# Mutations in a minibinder against a head decoration protein

The starting design is a 64-residue helical minibinder, modelled with helices 1 and 4 against a head decoration protein from Eubacteriales.

Target sequence: MNFTRTTYDNDMEILYSNANLVTFSGTVLAANVTEADEHGKKYVASGSLIDKDGNVVKQTGATGSETLSSTPASILYKTVDVTNGDEACSLIVEGYLRADRVLDGFSDKVVAAIKTALPNIKFI

Starting design: SPPRGLTEAEYELLREYYPDEAIAEVLKAGTQAAIDAVLAKSDASPEQKRYFMRLMNRAIRAQQ

Predicted complex (target, then binder):
């Protein structure tokens, strides 16, 4: 089991600050990861957008027409090992997060949609 | 379907802590006293309760 994710002390920190951080317990689905890594492990990364059903929300669509695969409800606080099935997790619904760590790779249109869906999260 | 002013995800989360009837009574009353009474009914953390209070206020405003 890769709970050596205390090695996640080396993971990219997504919090801008601890001010007003609000989290809830949730479940991240193992189905989010279809291929194991070179060590046979499946991870869902800290900073992933998570919808109400535990799915990772991704950017989809052609360049210039990008959209979100579903509506984000929260952001995953810590990386979760789902190799052996769905796992309990901590989901951020309010707080101050680093834009460069969470929003990197999304188009401007998709970033606007993320911010609309998560109005209690400030991206700094 | 969620009350006006709440997303489905927000409403589903709120329903994990409070019964539908309590949420409906808050929206009908539209007062801080009603919000406070409902928030007292769970063991949610103070931070979680402040988040829920923001949701309830948004939904109340959306009914008006």
């Amino acid at each position: 089991m890769n709970f050596t994710r205390t090695t996640y002390d080396n993971d990219m920190e997504i919090l801008y600050s601890n001010a007003n951080l609000v989290t809830f317990s949730g479940t991240v689905l193992a189905a989010n990861v279809t291929e194991a890594d070179e060590h046979g492990k499946k991870y869902v990364a800290s900073g992933s957008l998570i919808d109400k059903d535990g799915n990772v929300v991704k950017q989809t669509g052609a360049t210039g027409s990008e959209t979100l695969s579903s509506t984000p409800a929260s952001i995953l606080y810590k990386t979760v090992d789902v190799t052996n099935g769905d796992e309990a997790c901590s989901l951020i619904v309010e707080g101050y997060l680093r834009a460069d760590r969470v929003l990197d790779g999304f188009s401007d249109k998709v970033v606007a949609a993320i911010k609309t869906a998560l109005p209690n999260i400030k991206f700094i | 379907s969620p009350p006006r002013g709440l997303t489905e995800a927000e409403y589903e989360l709120l329903r994990e802590y409070y019964p539908d009837e309590a949420i409906a009574e808050v929206l009908k009353a539209g007062t801080q006293a009603a919000i406070d009474a409902v928030l007292a009914k769970s063991d949610a953390s103070p931070e979680q309760k402040r988040y829920f209070m923001r949701l309830m206020n948004r939904a109340i405003r959306a009914q008006q």

Binder residues Leu13, Tyr17, Gln48, Tyr51 and Phe52 gather around Phe24, on a strand of the target. Gln48 also hydrogen-bonds to the backbone of target Thr23, and Arg54 forms a salt bridge with target Glu94. In helix 1, Glu8 rests against target Lys52 and Ala9 against target Ala73.

All structures and mutation effects described here are computed, not measured. Each candidate is made from the running best and compared with it. Residues belong to the binder unless marked as the target's.

## p.Glu47Pro + p.Tyr51Phe

In helix 4, Glu47 grazes target Leu21 and Val22, while Tyr51 packs against target Val22, Phe24, Val93 and Asn120. The pair is expected to help and becomes the running best. Pro47 stays peripheral, Phe51 adds contact with target Glu94, and Glu10 and Arg58 gain hydrogen bonds to target Asn120. Dropping the hydroxyl may suit this largely nonpolar patch, and proline may steady the start of the helix, but neither mutation is isolated.

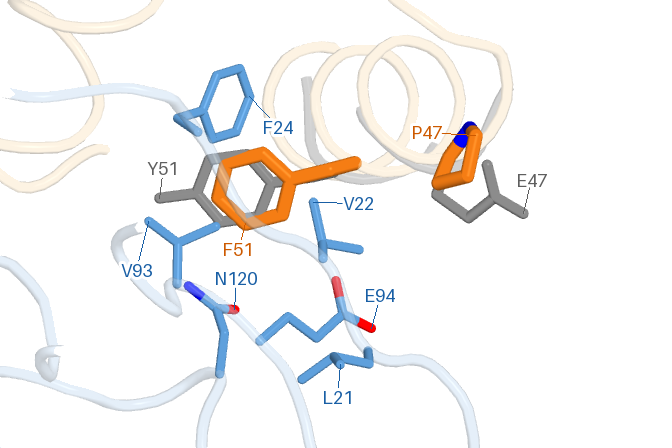
p.Glu47Pro + p.Tyr51Phe near target Leu21, Val22, Phe24 and Val93, with old side chains gray, new ones orange and target residues blue. The close-ups each come from a single predicted structure, whose polar contacts are dashed; the discussion ignores those that don't recur across predictions.

## p.Arg50Glu + p.Arg58Glu

Arg50 brushes target Asn20, and Arg58 hydrogen-bonds to target Asn120. Reversing both charges is expected to hurt. The binder adopts a different pose, in which neither glutamate keeps a steady contact. Added negative charge on helix 4 may sit poorly near target Glu94.

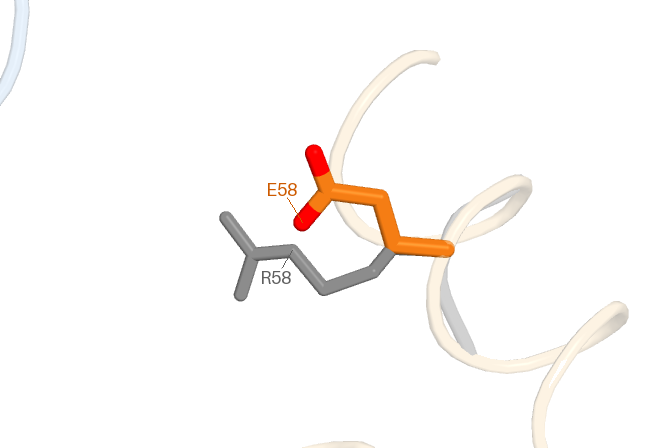
p.Arg58Glu, with the old binder laid onto the new pose and no target residue close enough to draw.

## p.Glu10Met

Glu10, in helix 1, hydrogen-bonds to target Asn120. Methionine is expected to help and is carried forward. It packs against target Pro119, while Arg58 loses its bond to target Asn120. The nonpolar contact plausibly offsets the lost polar ones in this setting.

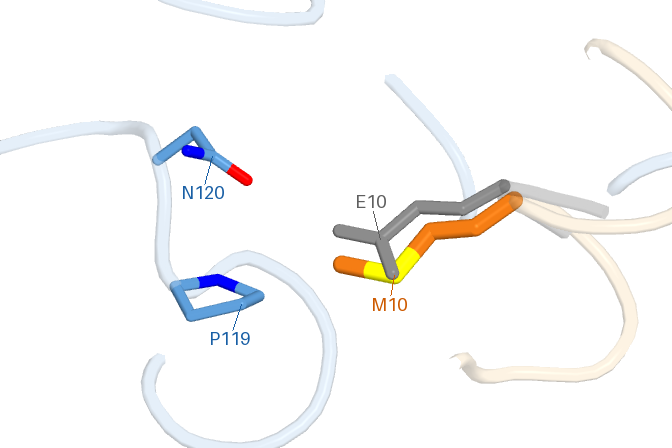
p.Glu10Met beside target Pro119 and Asn120.

## p.Ala44Leu + p.Arg58Glu

Ala44 lies in a loop without steady target contact, and Arg58 now only skims target Pro119. This candidate is expected to help, and both mutations join the running best. Leu44 just reaches target Phe24, and Glu58 has no steady partner. Packing of Met10 on target Pro119 and of Glu12 on target Lys52 disappears, so the contacts explain little of the gain. Since Glu58 is tolerated here, the earlier setback may owe more to Glu50, or to the bond Arg58 then made.

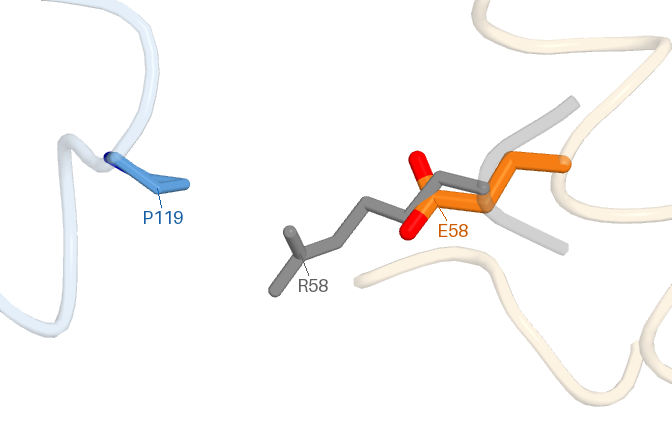
p.Arg58Glu near target Pro119.

## p.Gln48Glu + p.Phe52Met

Gln48 and Phe52 both pack against target Phe24, and Gln48 bonds to the backbone of target Thr23. Replacing them is expected to hurt greatly. Both new residues still lie against target Phe24, now joined by Leu44, but the backbone bond is gone. Glutamate lacks glutamine's amide donor and methionine lacks a ring, so either could be responsible.

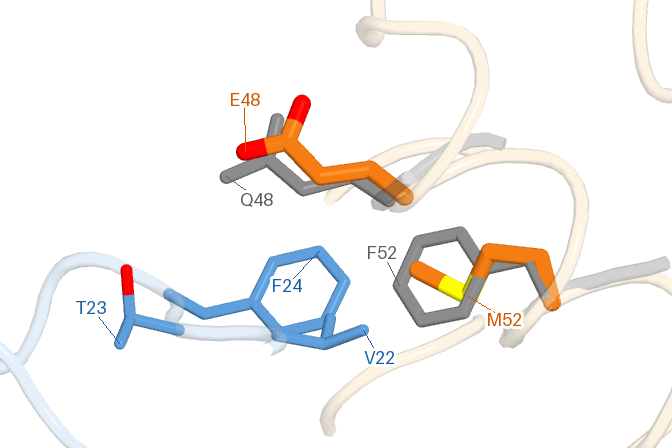
p.Gln48Glu + p.Phe52Met beside target Val22, Thr23 and Phe24.

## p.Tyr17Phe + p.Phe51His + p.Arg54Gln

Tyr17 touches target Phe24, Phe51 covers the patch around target Val22 and Val93, and Arg54 pairs with target Glu94. Together the mutations are expected to hurt severely. No reliable pose emerges. A more polar ring at 51 and the loss of charge at 54 are both plausible causes.

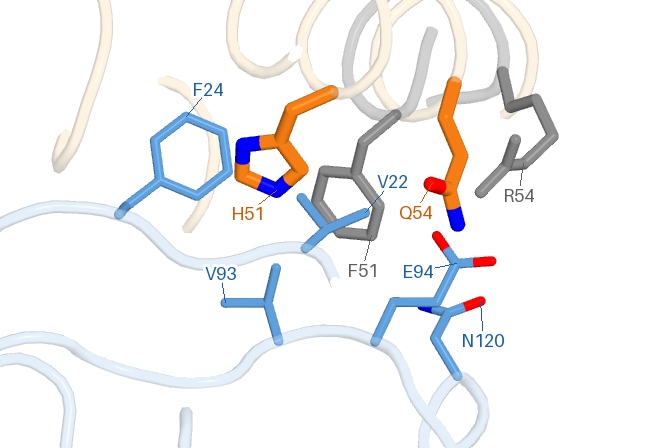
p.Phe51His + p.Arg54Gln laid onto the earlier pose, near target Val22, Phe24, Val93 and Glu94.

## p.Glu8Arg

Glu8 rests against target Lys52 from helix 1. On its own, this mutation is expected to hurt a great deal. Arg8 finds no steady contact, probably because a positive side chain replaces a negative one beside the target's lysine.

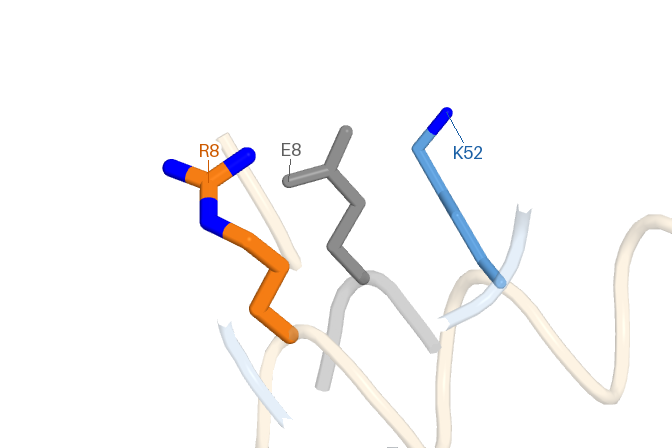
p.Glu8Arg near target Lys52.

## p.Glu12Met + p.Leu13Pro

Glu12 grazes target Lys52, and Leu13 packs against target Phe24. The candidate is expected to hurt badly, and its placement becomes uncertain. Proline within helix 1 probably distorts the backbone as well as removing leucine's packing, although Met12 may contribute.

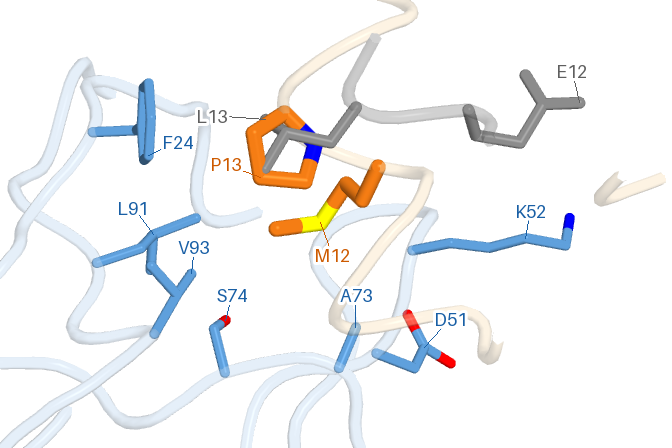
p.Glu12Met + p.Leu13Pro near target Phe24, Lys52, Ala73 and Val93.

## p.Phe51Ser + p.Arg54Lys

Phe51 spans target Val22, Phe24 and Val93, next to the salt bridge from Arg54 to target Glu94. These mutations are expected to hurt sharply. The binder has no dependable pose. Lysine preserves the charge, which makes the small, polar serine the likelier cause.

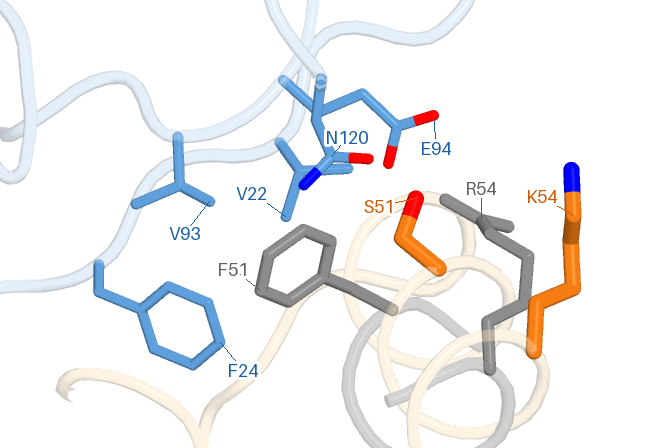
p.Phe51Ser + p.Arg54Lys laid onto the earlier pose, near target Phe24, Val93 and Glu94.

## p.Phe51Met

Here only Phe51 changes, with its contacts to target Val22, Phe24, Val93, Glu94 and Asn120. Methionine is expected to hurt greatly. The prediction settles on no clear arrangement, suggesting that hydrophobicity alone is insufficient and that the patch needs a broad, rigid ring.

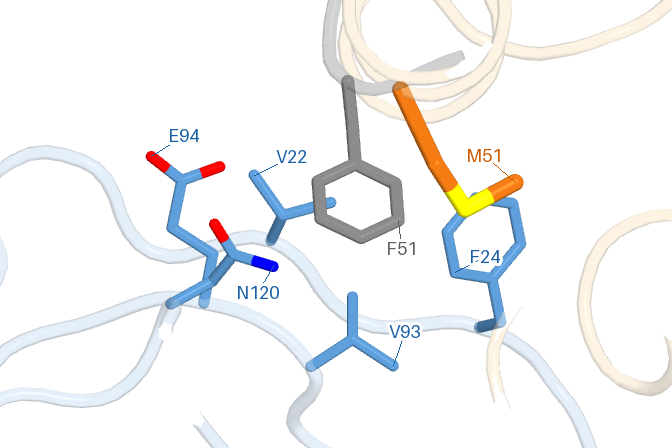
p.Phe51Met laid onto the earlier pose, among target Val22, Phe24, Val93, Glu94 and Asn120.

## p.Glu8Val + p.Phe51Ser

Glu8 lies against target Lys52, and Phe51 against the nonpolar strand residues. Changing both is expected to hurt heavily, leaving the binder without a credible position. The candidate gives up both a complementary charge and the ring, and their costs cannot be separated.

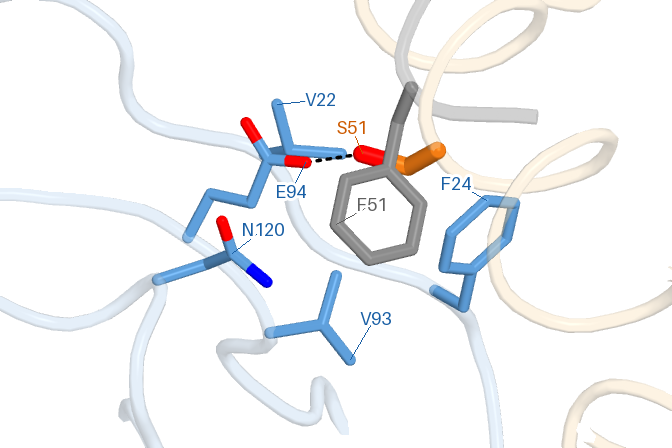
p.Phe51Ser near target Val22, Phe24 and Val93.

## p.Tyr17Phe + p.Phe51Met

Tyr17 and Phe51 meet target Phe24 from different helices. This combination is expected to hurt severely. Its pose is unresolved, as with Met51 alone, so it says little about the hydroxyl of Tyr17.

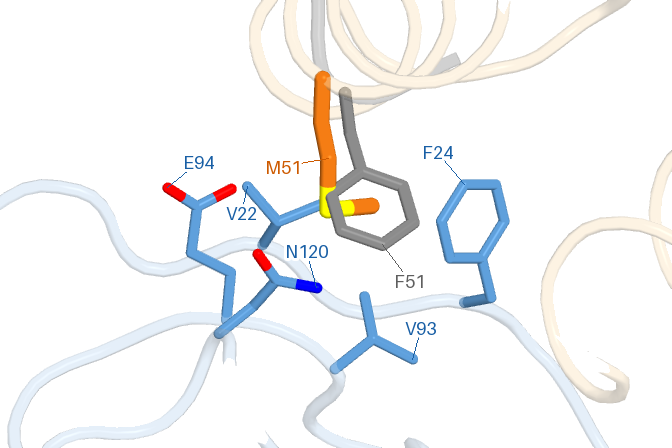
p.Phe51Met laid onto the earlier pose, beside target Val22, Phe24 and Val93.

## p.Tyr17Val + p.Phe51Ile

The same two rings around target Phe24 give way to branched aliphatic side chains. The exchange is expected to hurt considerably, and no trustworthy complex forms in the model. Valine and isoleucine have less reach and suit helices less well, either of which could loosen the packing.

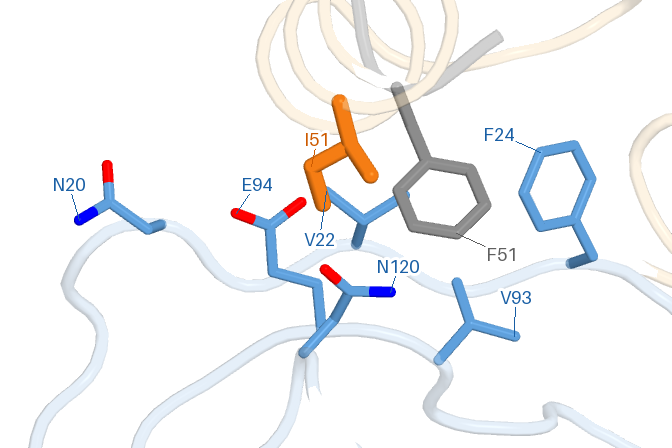
p.Phe51Ile laid onto the earlier pose, near target Asn20, Val22, Phe24 and Val93.

## p.Glu8Tyr + p.Leu13Ala

Glu8 contacts target Lys52, and Leu13 contacts target Phe24. Mutating both is expected to hurt badly. The binder cannot be placed with confidence. Tyrosine removes the negative charge, and alanine is probably too short to replace leucine's packing.

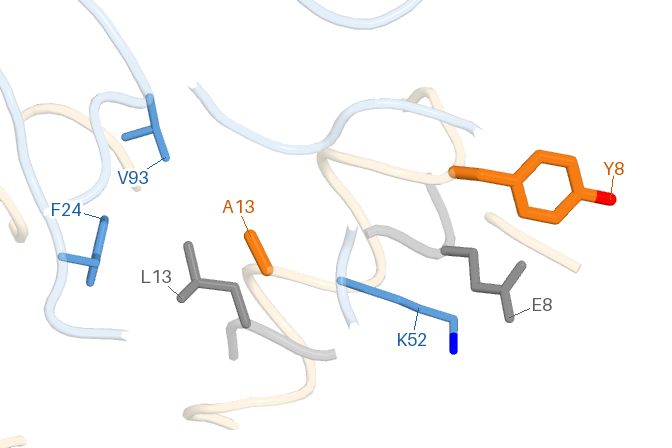
p.Glu8Tyr + p.Leu13Ala near target Phe24, Lys52 and Val93.

## p.Met10Glu + p.Leu14Met + p.Met53Arg

Met10 now only brushes target Ala73, while Leu14 and Met53 have no steady target contact. The three mutations are expected to help and enter the running best. The restored Glu10 hydrogen-bonds to target Asn120, as does Arg54. Leu44 packs against target Phe24, and Glu8 loosens from target Lys52. Met14 and Arg53 stay off the interface, so any effect of theirs is presumably indirect. Methionine at 10 had already lost its packing on target Pro119, which may explain why reverting it fits here.

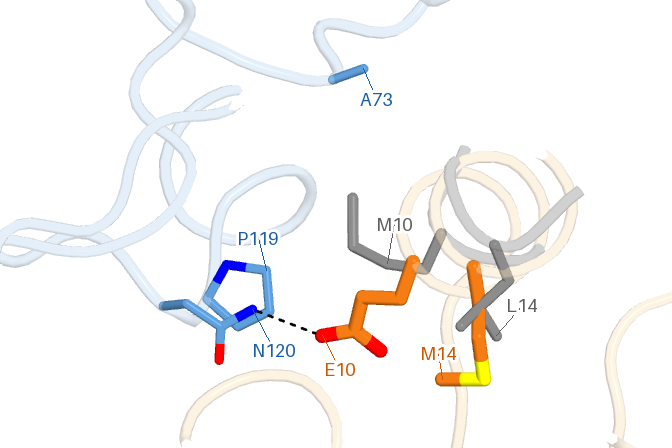
p.Met10Glu + p.Leu14Met near target Ala73, Pro119 and Asn120.

## p.Glu8Phe + p.Phe52Trp

Glu8 lightly touches target Lys52, and Phe52 packs against target Phe24. This candidate is expected to hurt greatly. Phe8 has no steady contact. Trp52 stays on target Phe24, but Leu13 and Leu44 lose their packing there, with Leu13 moving to target Val93. The larger ring may crowd its neighbours, though the lost charge at 8 could also matter.

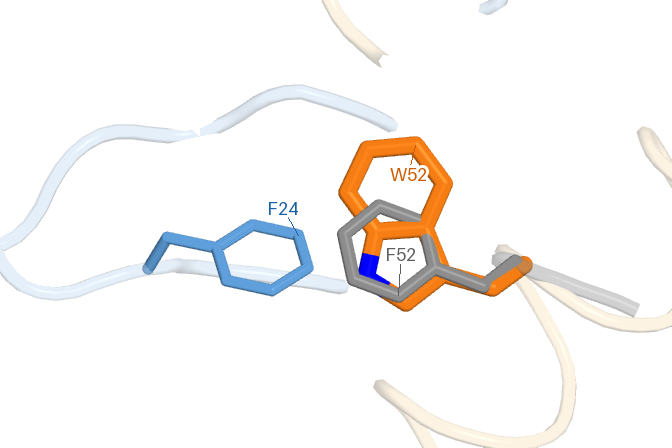
p.Phe52Trp beside target Phe24.

## p.Tyr17Leu + p.Gln48Phe

Both original residues contact target Phe24, and Gln48 also bonds to the backbone of target Thr23. The pair is expected to hurt severely, and no convincing pose remains. Phenylalanine's side chain cannot make that bond, and leucine may cover less of the target's ring than tyrosine.

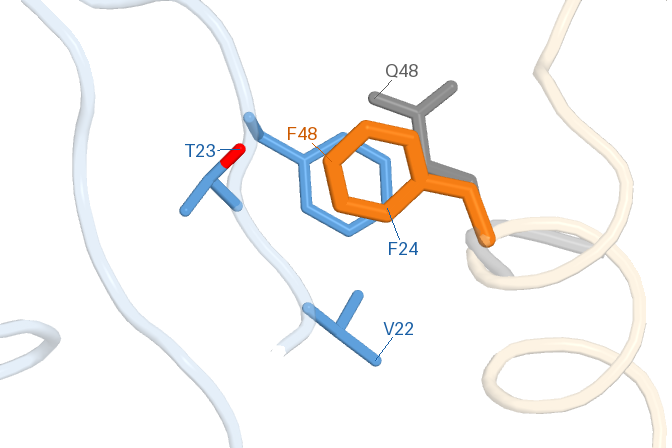
p.Gln48Phe laid onto the earlier pose, near target Val22, Thr23 and Phe24.

## p.Tyr17Ala + p.Phe51Met + p.Arg54Tyr

Tyr17 and Phe51 flank target Phe24, while Arg54 links target Glu94 and Asn120. Replacing all three is expected to hurt heavily. The binder's position is again uncertain. Met51 alone was damaging earlier, and losing the ring at 17 and the charge at 54 may compound it.

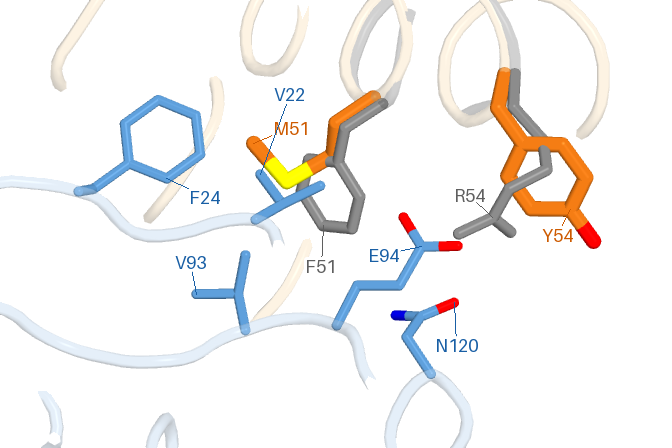
p.Phe51Met + p.Arg54Tyr laid onto the earlier pose, near target Phe24, Glu94 and Asn120.

## p.Glu10Tyr + p.Glu12Met + p.Leu55Phe

Glu10 hydrogen-bonds to target Asn120, which Leu55 grazes, and Glu12 skims target Lys52. These mutations are expected to hurt greatly. Tyr10 keeps the hydrogen bond, Met12 and Glu8 pack against target Lys52, and Glu8 forms a salt bridge with it. Phe55 has no steady contact, and Phe51 loses touch with target Glu94. The contacts do not account for so large a loss.

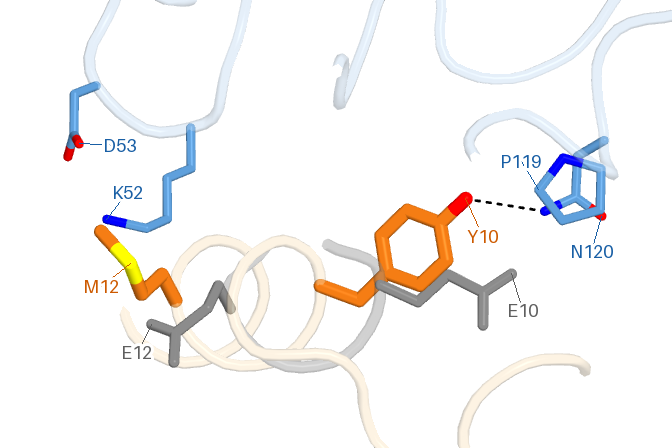
p.Glu10Tyr + p.Glu12Met near target Lys52, Asp53, Pro119 and Asn120.

## What the predictions favor

The best design overall carries p.Leu14Met + p.Ala44Leu + p.Glu47Pro + p.Tyr51Phe + p.Met53Arg + p.Arg58Glu, with position 10 back at glutamate. Its interface is confidently modelled, and it is predicted to be far better than the start.

Final design: SPPRGLTEAEYELMREYYPDEAIAEVLKAGTQAAIDAVLAKSDLSPPQKRFFRRLMNEAIRAQQ

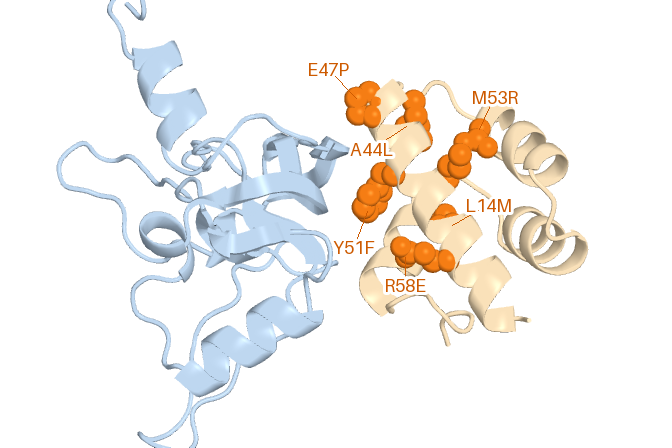
The final complex, with the target pale blue, the binder pale orange and side chains that differ from the start as orange spheres.

The predictions favor a close-fitting cluster around target Phe24, formed by Leu13, Tyr17, Leu44, Gln48, Phe51 and Phe52. The clearest preference is for a six-membered aromatic ring at 51, which also covers target Val22 and Val93. Leucines at 13 and 44 and the rings of Tyr17 and Phe52 complete the packing, though these positions change only alongside others.

Around this cluster, the favored design places an amide at 48 for the backbone of target Thr23, and a small Ala9 against target Ala73. Arg50 and Arg54 both form salt bridges with target Glu94, while Glu10 and Arg54 hydrogen-bond to target Asn120. Position 10 also accepts methionine, depending on its surroundings. Glutamate remains preferred at 8, near target Lys52, even though that contact fades.

The predictions argue against small, polar or aliphatic residues at 51 and a positive charge at 8. With less certainty, they also disfavor proline or alanine at 13, tryptophan at 52, loss of the amide at 48, and loss of the arginines facing target Glu94.